Substitutions in a minibinder against a Streptosporangiaceae anti-sigma regulatory factor

The target was an anti-sigma regulatory factor (Ser/Thr protein kinase) from Streptosporangiaceae, or possibly one domain of it.

Target sequence: MPSWRMSRYFLGRPASVTEARRFVTVFLGGWPIVPTAELIVSELSTNAIRHSASGRFGGRFAVSIQAEPDRVWLGVVDQGGPHVPAVMHDCAHLDEHDDESGRGLLLVSCLADSWGVSGDVAGRTVWALLKVTPTLAAPATAPVTAMLGVASCR

Starting binder sequence: QDGYPIYSFDFPFDESNKELKKIYKEFQKFFKKLEKSGDDGTSKKAVKEFFKLLKKAFKAHEKEKKKQ

Here is the predicted structure of the unmutated complex.
Amino acid sequence: MPSWRMSRYFLGRPASVTEARRFVTVFLGGWPIVPTAELIVSELSTNAIRHSASGRFGGRFAVSIQAEPDRVWLGVVDQGGPHVPAVMHDCAHLDEHDDESGRGLLLVSCLADSWGVSGDVAGRTVWALLKVTPTLAAPATAPVTAMLGVASCR
Amino acid sequence: QDGYPIYSFDFPFDESNKELKKIYKEFQKFFKKLEKSGDDGTSKKAVKEFFKLLKKAFKAHEKEKKKQ
């Protein structure tokens, strides 16, 4: 499968979380990581709405998918603000019992093979990488030996 | 605001491959129609068309690999 990428904009409103989940579910249909990807995009979209300028009147966020034969990269691009998306790594759960943003990112950190944040106060991308076994979305097209031979050669 | 694309789509291909270039243009037309029609892209028909195009691109890419 050739790699591809797709992005879609959503209004920064709670109803858009359901739309973002459907966007991911539909365009990654047939991949075994779809349930995981759906949970991740739900948490990341909710955080963008609640904790960035994306949730202000007229705000928007984008969901980006980059699909490769053996991995999927998911990103939510927000409109920034003073709040830095973070789990607060080990320290945050000591101080806040109602920190919904920290709980969502903790879930992402557990589900994703890797995740991160890029950007600044003007706009941030919170992203997650999911590794995928490349056997299911393509019919049994090439013999396993041909696929293994390519991998062994690079 | 209004009039900028809601969708962005891309895949890498060798620009000298005429078949892949045609398929890339078919993707561009597909997304343009979705934005014009107000289809959110998640209808059963739209999804089937997207994966049909992706399968065409996969097959054309496989043919290019065997050309070596």
């Amino acid at each position: 499968m050739p790699s591809w990428r797709m992005s879609r904009y959503f209004l920064g409103r709670p109803a858009s979380v359901t739309e973002a989940r459907r966007f991911v579910t539909v365009f990654l249909g047939g991949w075994p990581i779809v349930p995981t990807a759906e949970l991740i995009v739900s948490e990341l979209s909710t955080n963008a709405i609640r904790h960035s300028a994306s949730g202000r009147f007229g705000g928007r966020f984008a969901v980006s998918i980059q699909a490769e034969p053996d991995r999927v990269w998911l990103g939510v691009v927000d409109q920034g603000g003073p709040h830095v998306p973070a789990v607060m790594h080990d320290c945050a759960h000591l101080d806040e019992h109602d920190d919904e943003s920290g709980r969502g990112l903790l879930l992402v950190s557990c589900l994703a093979d890797s995740w991160g944040v890029s950007g600044d106060v003007a706009g941030r991308t919170v992203w997650a990488l999911l590794k995928v076994t490349p056997t299911l979305a393509a019919p049994a097209t090439a013999p396993v030996t041909a696929m293994l031979g390519v991998a062994s050669c690079r | 605001q209004d009039g900028y694309p809601i969708y962005s789509f891309d895949f890498p291909f060798d620009e000298s491959n005429k078949e892949l270039k045609k398929i890339y243009k078919e993707f561009q037309k597909f997304f343009k129609k979705l934005e014009k029609s107000g289809d959110d892209g998640t209808s059963k028909k739209a999804v089937k068309e997207f994966f049909k195009l992706l399968k065409k691109a996969f097959k054309a890419h496989e043919k290019e690999k065997k050309k070596q």

All structures and binding effects described here were predicted by computation, and none was measured.

1. Y7Q + V47M + F50Y had a large negative predicted effect relative to the starting design. Tyr7, on the binder's strand, had rested against the target's Met6, Arg8 and Phe23 and hydrogen-bonded to Arg8. On the binder's second helix, Val47 had touched the target's Val26, while Phe50 had lain against Trp4, Met6 and Phe27. The candidate could not be placed reliably on the target. Losing a ring at position 7, lengthening position 47 or bringing a hydroxyl into the nonpolar surroundings of position 50 could each have contributed.

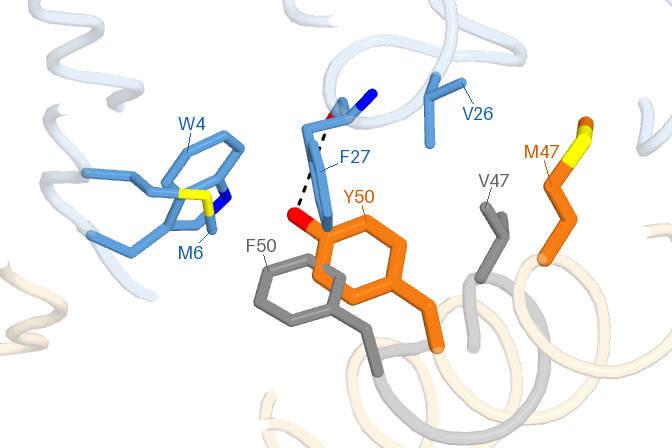
F50Y and V47M near the target's Trp4, Met6, Val26 and Phe27, with old side chains in gray, new ones in orange and target residues in blue. Only one of the repeated predictions is pictured each time, with dashes for its possible hydrogen bonds; the text counts only contacts that most of the models share.

2. The predicted effect of F51H was neutral. Phe51, on the second helix, had leaned on the target's Phe27, whereas histidine made a hydrogen bond to the backbone of the target's Val26. The binder's Leu54 also lost touch with the target's Met1. The polar contact may have roughly compensated for the nonpolar ones given up. The starting design remained the best design so far.

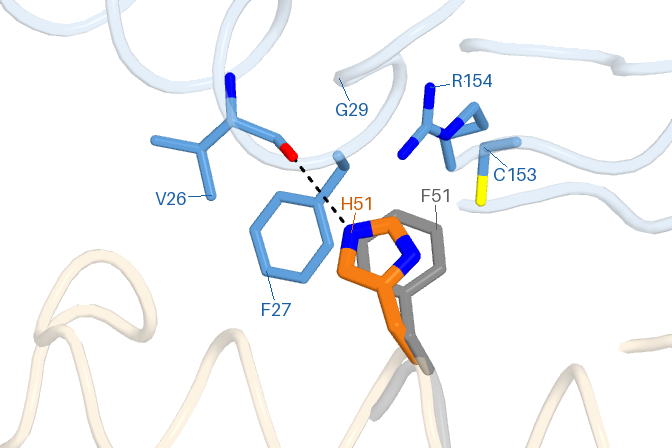
F51H with the target's Val26, Phe27 and Gly29.

3. For F50M, the predicted effect was strongly negative. The phenylalanine ring had met Trp4 and Met6 of the target's strand and Phe27 of its helix, and with methionine there was no dependable model of the complex. Methionine is also hydrophobic, so the result suggested that this site needed something more, probably the broad, rigid face of a ring. The substitution was discarded.

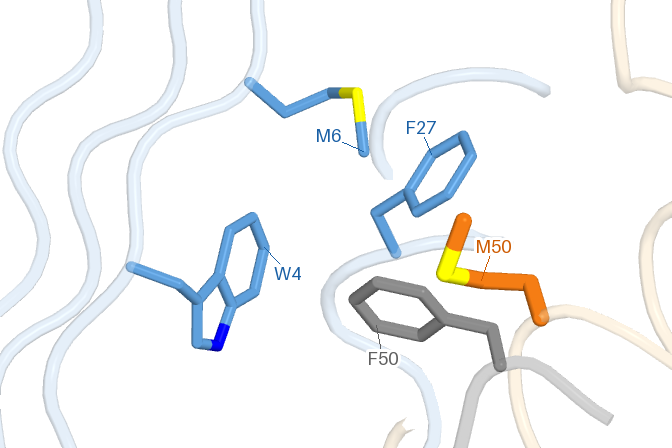
F50M with the target's Trp4, Met6 and Phe27.

4. F9L produced a large negative predicted effect. Phe9 had projected from the binder's strand onto the target's Trp4 and Met6, the same pair that Phe50 reached from the helix. With leucine, the binder's position became uncertain. A shorter, branched side chain probably could not cover the tryptophan and methionine as the flat ring had, and Phe9 was kept.

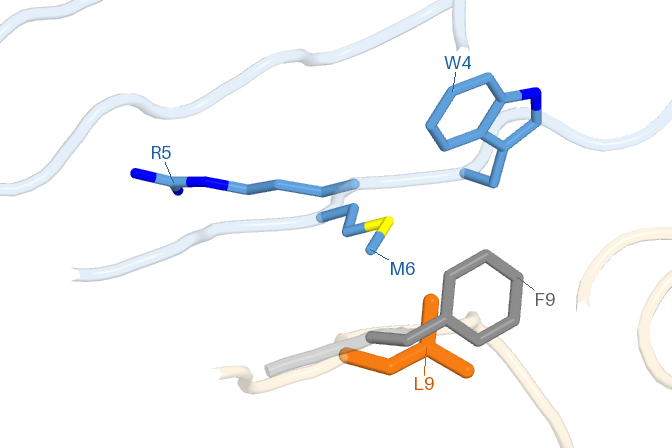
F9L beside the target's Trp4, Arg5 and Met6.

5. With F9V the predicted effect was negative. Again the ring that had covered the target's Trp4 and Met6 was removed, and again no reliable arrangement emerged. Valine's preference for strands might explain why the penalty was smaller than for leucine, although no contacts were available to support this. Both substitutions pointed to a need for an aromatic side chain at position 9, and the starting design stood.

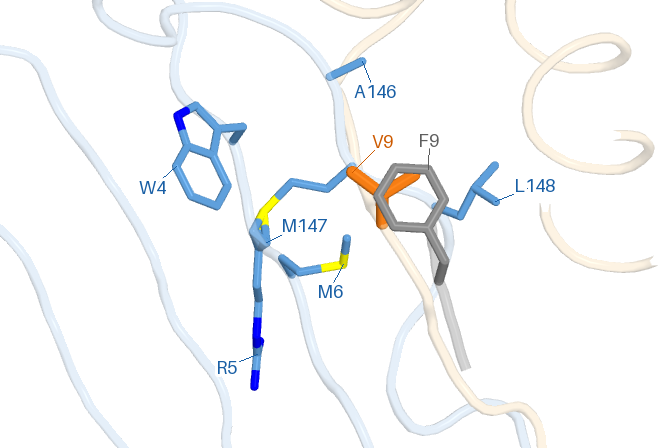
F9V with target residues including Trp4, Arg5 and Met6.

6. The combination S8D + F31L + F58W had a negative predicted effect. The binder's Ser8 had paired, backbone to backbone, with the target's Ser7. Phe31, on the first helix, had touched the target's Met6, and Phe58, on the second, had covered Met1 and Pro2. The model of this candidate was too uncertain to yield new contacts. Aspartate is a poor strand former, leucine offers less surface than phenylalanine, and tryptophan needs more room, but these possible causes could not be separated. None of the substitutions was retained.

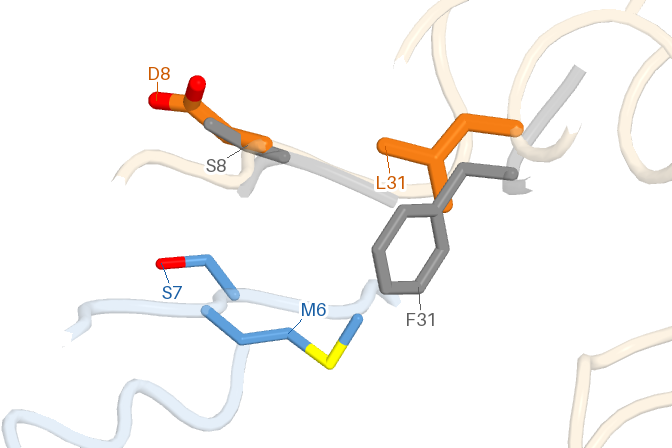
S8D and F31L near the target's Met6 and Ser7.

7. Y7R + F11M + V47W was predicted to have a strongly negative effect. It replaced the binder's Tyr7, which had lain against the target's Met6, Arg8 and Phe23, together with loop residue Phe11 beside the target's Trp4 and helix residue Val47 beside its Val26. No trustworthy placement resulted. An arginine at position 7 might have been repelled by the target's Arg8, though the ring lost at position 11 and the bulk added at 47 were also plausible causes. The starting design was again kept.

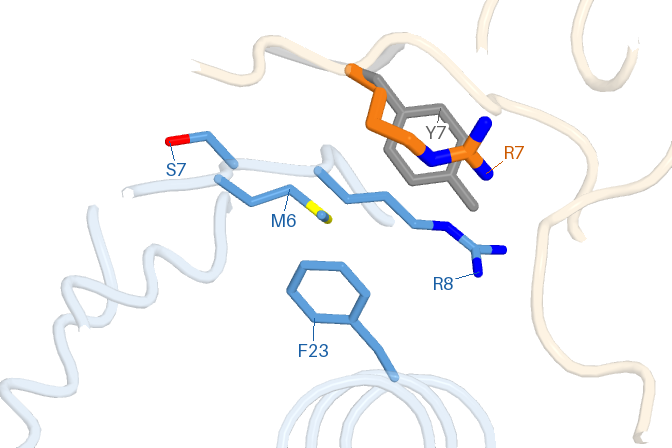
Y7R with the target's Met6, Ser7, Arg8 and Phe23.

8. S8T was neutral in its predicted effect. Threonine preserved the backbone hydrogen bonding between binder position 8 and the target's Ser7, while the binder's neighbouring Tyr7 lost its hydrogen bond to the target's Arg8. Because position 8 engaged the target through its main chain, a small side chain suited to strands could presumably be exchanged for serine at little cost. The candidate was not carried forward.

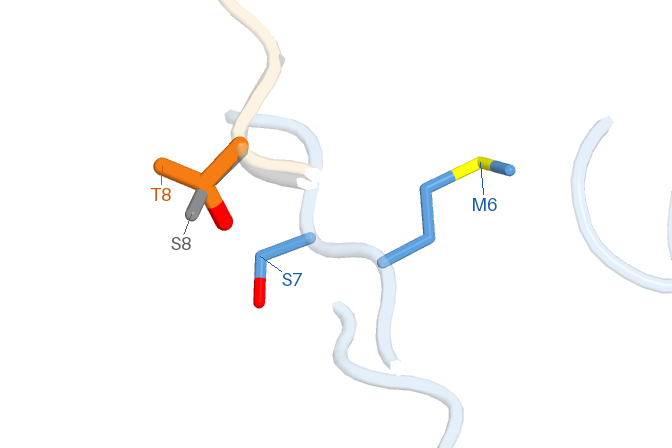
S8T opposite the target's Met6 and Ser7.

9. A positive predicted effect followed from I6R + F58Y. On the binder's strand, Arg6 kept the backbone pairing that Ile6 had made with the target's Tyr9 and also lay against that residue. On the second helix, Tyr58 covered the target's Met1 and Pro2 as phenylalanine had. Arginine's long side chain suits an aromatic neighbour and offered a possible explanation, but neither substitution was tested alone. The candidate became the best design so far.

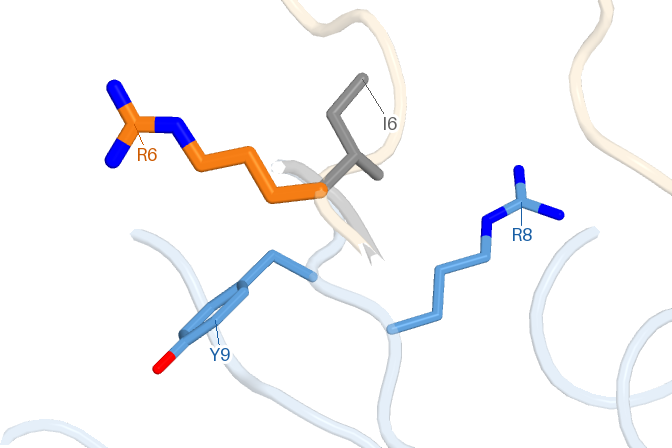
I6R with the target's Arg8 and Tyr9.

10. Adding F50W had a positive predicted effect. The binder's Trp50 retained the contacts of phenylalanine with the target's Trp4, Met6 and Phe27 and added a hydrogen bond to the backbone of Phe27. Nearby, the binder's Phe51 came to rest on the target's Gly29. The binder's Tyr7 moved off the target's Met6, and its Asp40 and Thr42 lost their hydrogen bonds to the target's Arg8 and Arg22, respectively. The indole probably outweighed these losses by combining a wide aromatic face with a well-placed hydrogen-bond donor. Methionine offers neither, and the hydroxyl of tyrosine, tried only in combination, points in a different direction. F50W was carried forward.

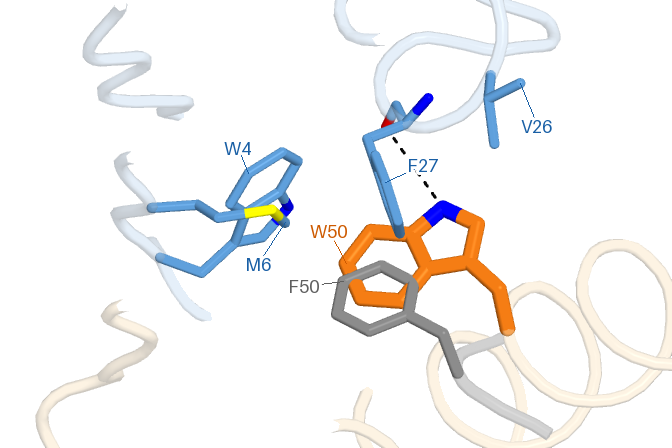
F50W among the target's Trp4, Met6, Val26 and Phe27.

11. R6Y + F51Q left predicted binding essentially unchanged. In the best design so far, the binder's Arg6 now only grazed the target's Ser7, Arg8 and Tyr9, and tyrosine did the same. Glutamine at position 51 exchanged the contact of Phe51 with the target's Gly29 for a faint approach to Val26 and Gly29. Both side chains appeared to sit at the rim of the interface, where varied chemistry is often tolerated. Neither substitution was adopted.

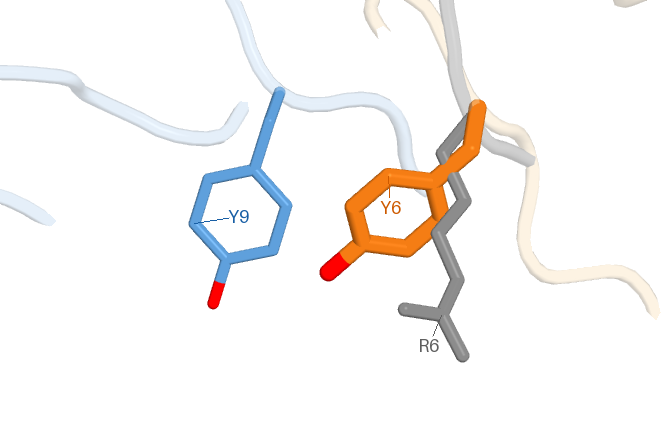
R6Y next to the target's Tyr9.

12. The predicted effect of Y7W was large and negative. The binder's Tyr7 had been lying against the target's Arg8, Phe23 and Phe27, and tryptophan reached all of these as well as Met6. The binder's Asp40 regained a backbone hydrogen bond to the target's Arg8, while its Pro5 lost contact with that residue. These changes did not account for so large a penalty. The bulkier ring may have fitted poorly between the target's strand and helix despite touching more of them. Tyr7 stayed.

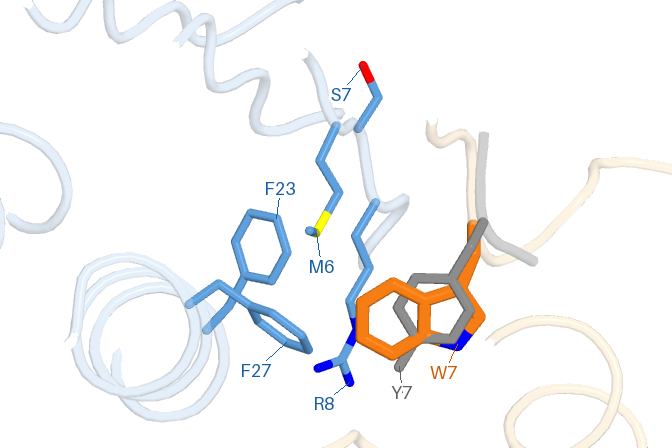
Y7W with the target's Met6, Arg8, Phe23 and Phe27, the old binder being laid onto the new pose.

13. P12W + F51Y + L54V had no appreciable predicted effect. In the loop after the binder's strand, Pro12 had only skimmed the target's Pro2 and Ser3. Tryptophan formed a backbone hydrogen bond with Ser3 and spread over Ser3, Trp4, Arg5 and Gln66, plausibly helped by the backbone NH that proline lacks. The binder's Tyr51 left the target's Gly29 for Thr141, touching it and hydrogen-bonding to its backbone. The shorter Val54 scarcely reached the target's Met1, which leucine had contacted, and the binder's Asp40 gained a backbone hydrogen bond to the target's Arg8. The new contacts either mattered little or were offset by losses, and the best design so far was unchanged.

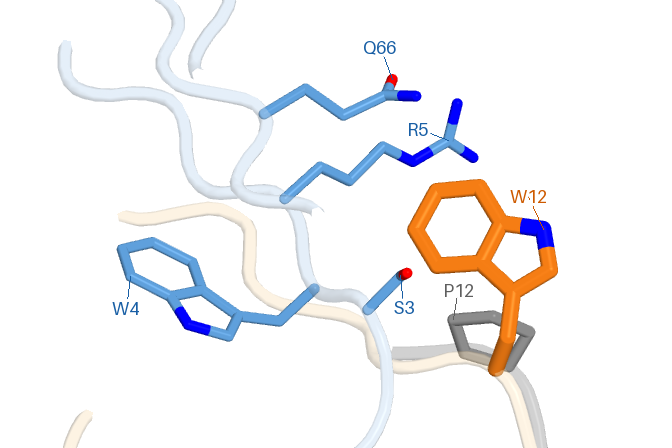
P12W with the target's Ser3, Trp4, Arg5 and Gln66, the old binder being laid onto the new pose.

14. For S8V, the predicted effect was neutral. Valine maintained the main-chain pairing of binder position 8 with the target's Ser7. Removing the serine hydroxyl thus carried no evident cost, which supported the view that this position chiefly had to hold a strand conformation. Serine remained in place.

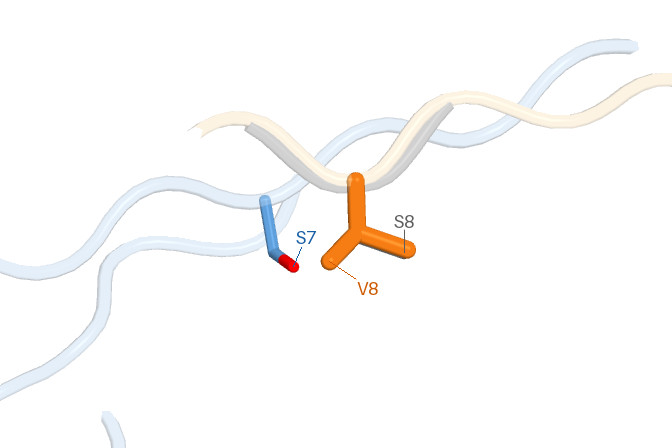
S8V opposite the target's Ser7.

15. F51H, now made in a binder carrying Arg6, Trp50 and Tyr58, had a positive predicted effect. Phe51 had rested on the target's Gly29, whereas histidine only brushed Val26 and Gly29, so the contacts did not explain the gain. A smaller, more polar ring may have suited this edge position better once tryptophan sat next to it. Since the same substitution had been neutral in the starting design, its value appeared to depend on the rest of the binder. This candidate became the best design so far.

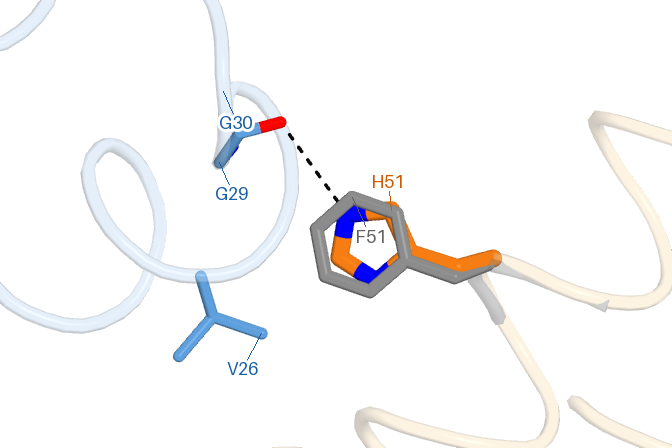
F51H near the target's Val26, Gly29 and Gly30.

16. Repeated on this background, S8T had a negligible predicted effect. The binder's Thr8 kept the main-chain pairing with the target's Ser7 and added a side-chain hydrogen bond to that residue's backbone. The binder's Phe11 and Ala57 also came into contact with the target's Met1. An extra hydrogen bond can largely replace one made with water, which may be why it brought no advantage. The candidate was set aside.

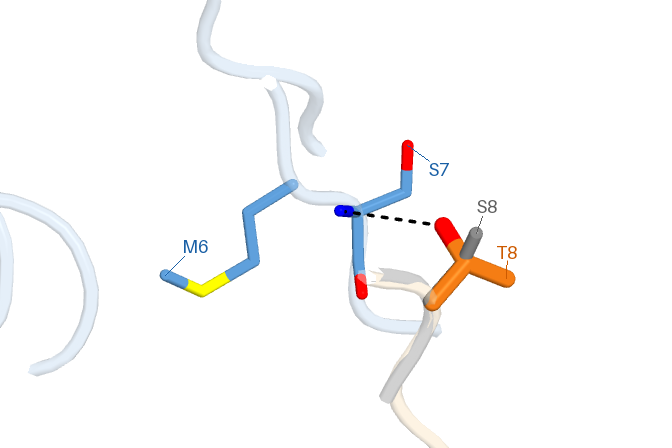
S8T with the target's Met6 and Ser7.

17. Together, S8T + T42S + L54K gave a positive predicted effect. Thr8 again supplemented its strand pairing with a hydrogen bond to the backbone of the target's Ser7. In the binder's loop, Ser42 kept the contact of threonine with the target's Arg22 but no longer reached Val26. On the second helix, Leu54 had been touching the target's Trp4, whereas lysine lay against Met1. Elsewhere, the binder's Arg6 regained backbone pairing with the target's Tyr9, its Tyr7 returned to Met6, and its Phe9 reached Met1. The binder's Trp50 lost the target's Met6, and its Tyr58 lost Met1. Lysine can offer its carbon chain to a methionine while leaving its charge in solvent, which may have helped. As S8T alone had been neutral, the gain probably required at least one of the other substitutions, whose shares were unknown. All three were carried forward.

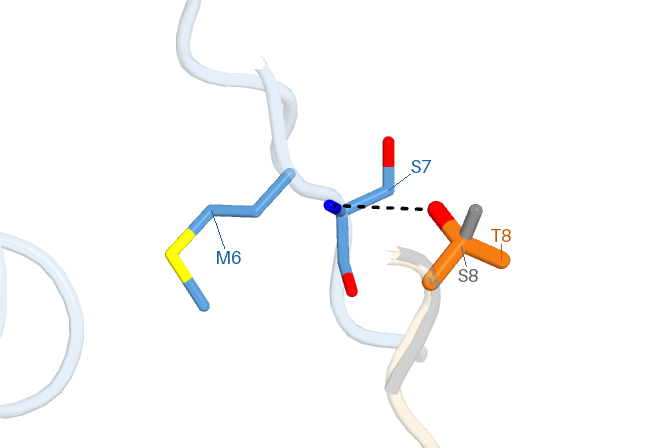
S8T alongside the target's Met6 and Ser7.

18. Y7F + V47I had a strongly negative predicted effect. The binder's Tyr7 had been seated against the target's Met6, Arg8, Phe23 and Phe27. The candidate adopted a different pose, in which Phe7 touched the target's Pro2 and paired through its backbone with Ser3 and Arg5. Neither valine nor isoleucine at binder position 47 made a persistent contact with the target. The tyrosine hydroxyl may have helped to hold the strands in register, although an indirect effect of the larger Ile47 could not be excluded. The candidate was not retained.

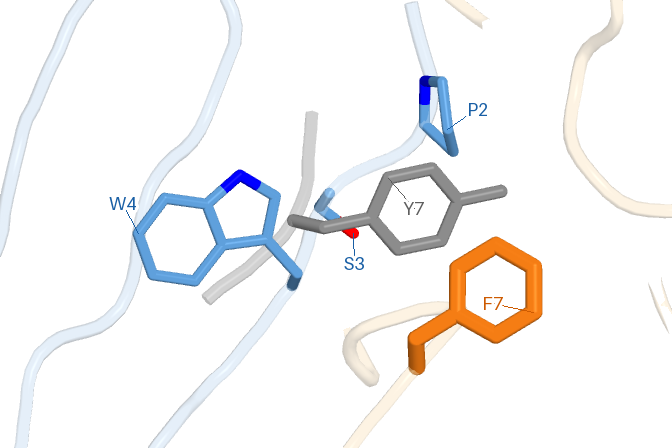
Y7F with the target's Pro2, Ser3 and Trp4, the old binder being laid onto the new pose.

The best design overall was candidate 17, which carried I6R + S8T + T42S + F50W + F51H + L54K + F58Y. Relative to the starting design, the predicted effect was large and positive, and the interface was modelled with confidence.

Final binder sequence: QDGYPRYTFDFPFDESNKELKKIYKEFQKFFKKLEKSGDDGSSKKAVKEWHKLKKKAYKAHEKEKKKQ

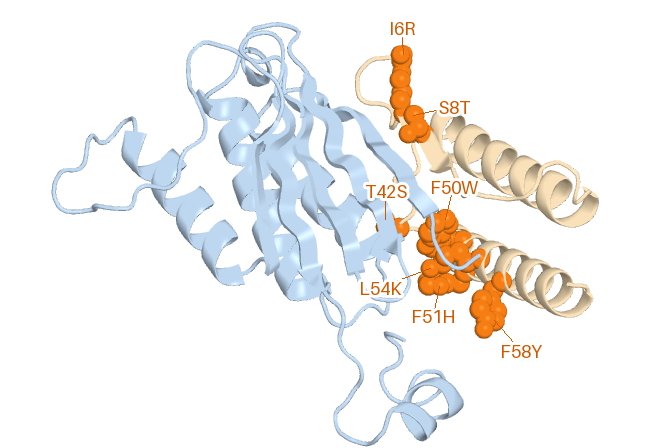
The whole final complex, with the target in pale blue, the binder in pale orange and the side chains that differ from the start as orange spheres.

For this target, the predictions favored a binder strand whose positions 6, 8 and 10 paired through the backbone with the target's Tyr9, Ser7 and Arg5. Position 8 accepted serine, threonine or valine. Aromatic side chains carried the core of the interface: tyrosine at 7 against the target's Met6, Arg8, Phe23 and Phe27, phenylalanine at 9 against Met1, Trp4 and Met6, and tryptophan at 50 against Trp4 and Phe27, with a hydrogen bond to the Phe27 backbone. The binder's Phe11 and Phe31 extended this nonpolar surface, and its Asp10 and Asp40 formed salt bridges with the target's Arg5 and Arg22, although none of these was tested individually.

At the rim, the predictions favored histidine at binder position 51 in the design already carrying Trp50, while Arg6, Ser42, Lys54 and Tyr58 were supported only as parts of combinations. They argued against leucine or valine at 9, methionine at 50 and tryptophan at 7. Every other replacement of Tyr7 also came in a candidate with a strongly negative predicted effect, but each of those enlarged Val47 too, so both positions were safest left alone. Additional contacts did not by themselves imply stronger predicted binding, and the models favored keeping the strand pairing and closely fitting aromatic rings intact.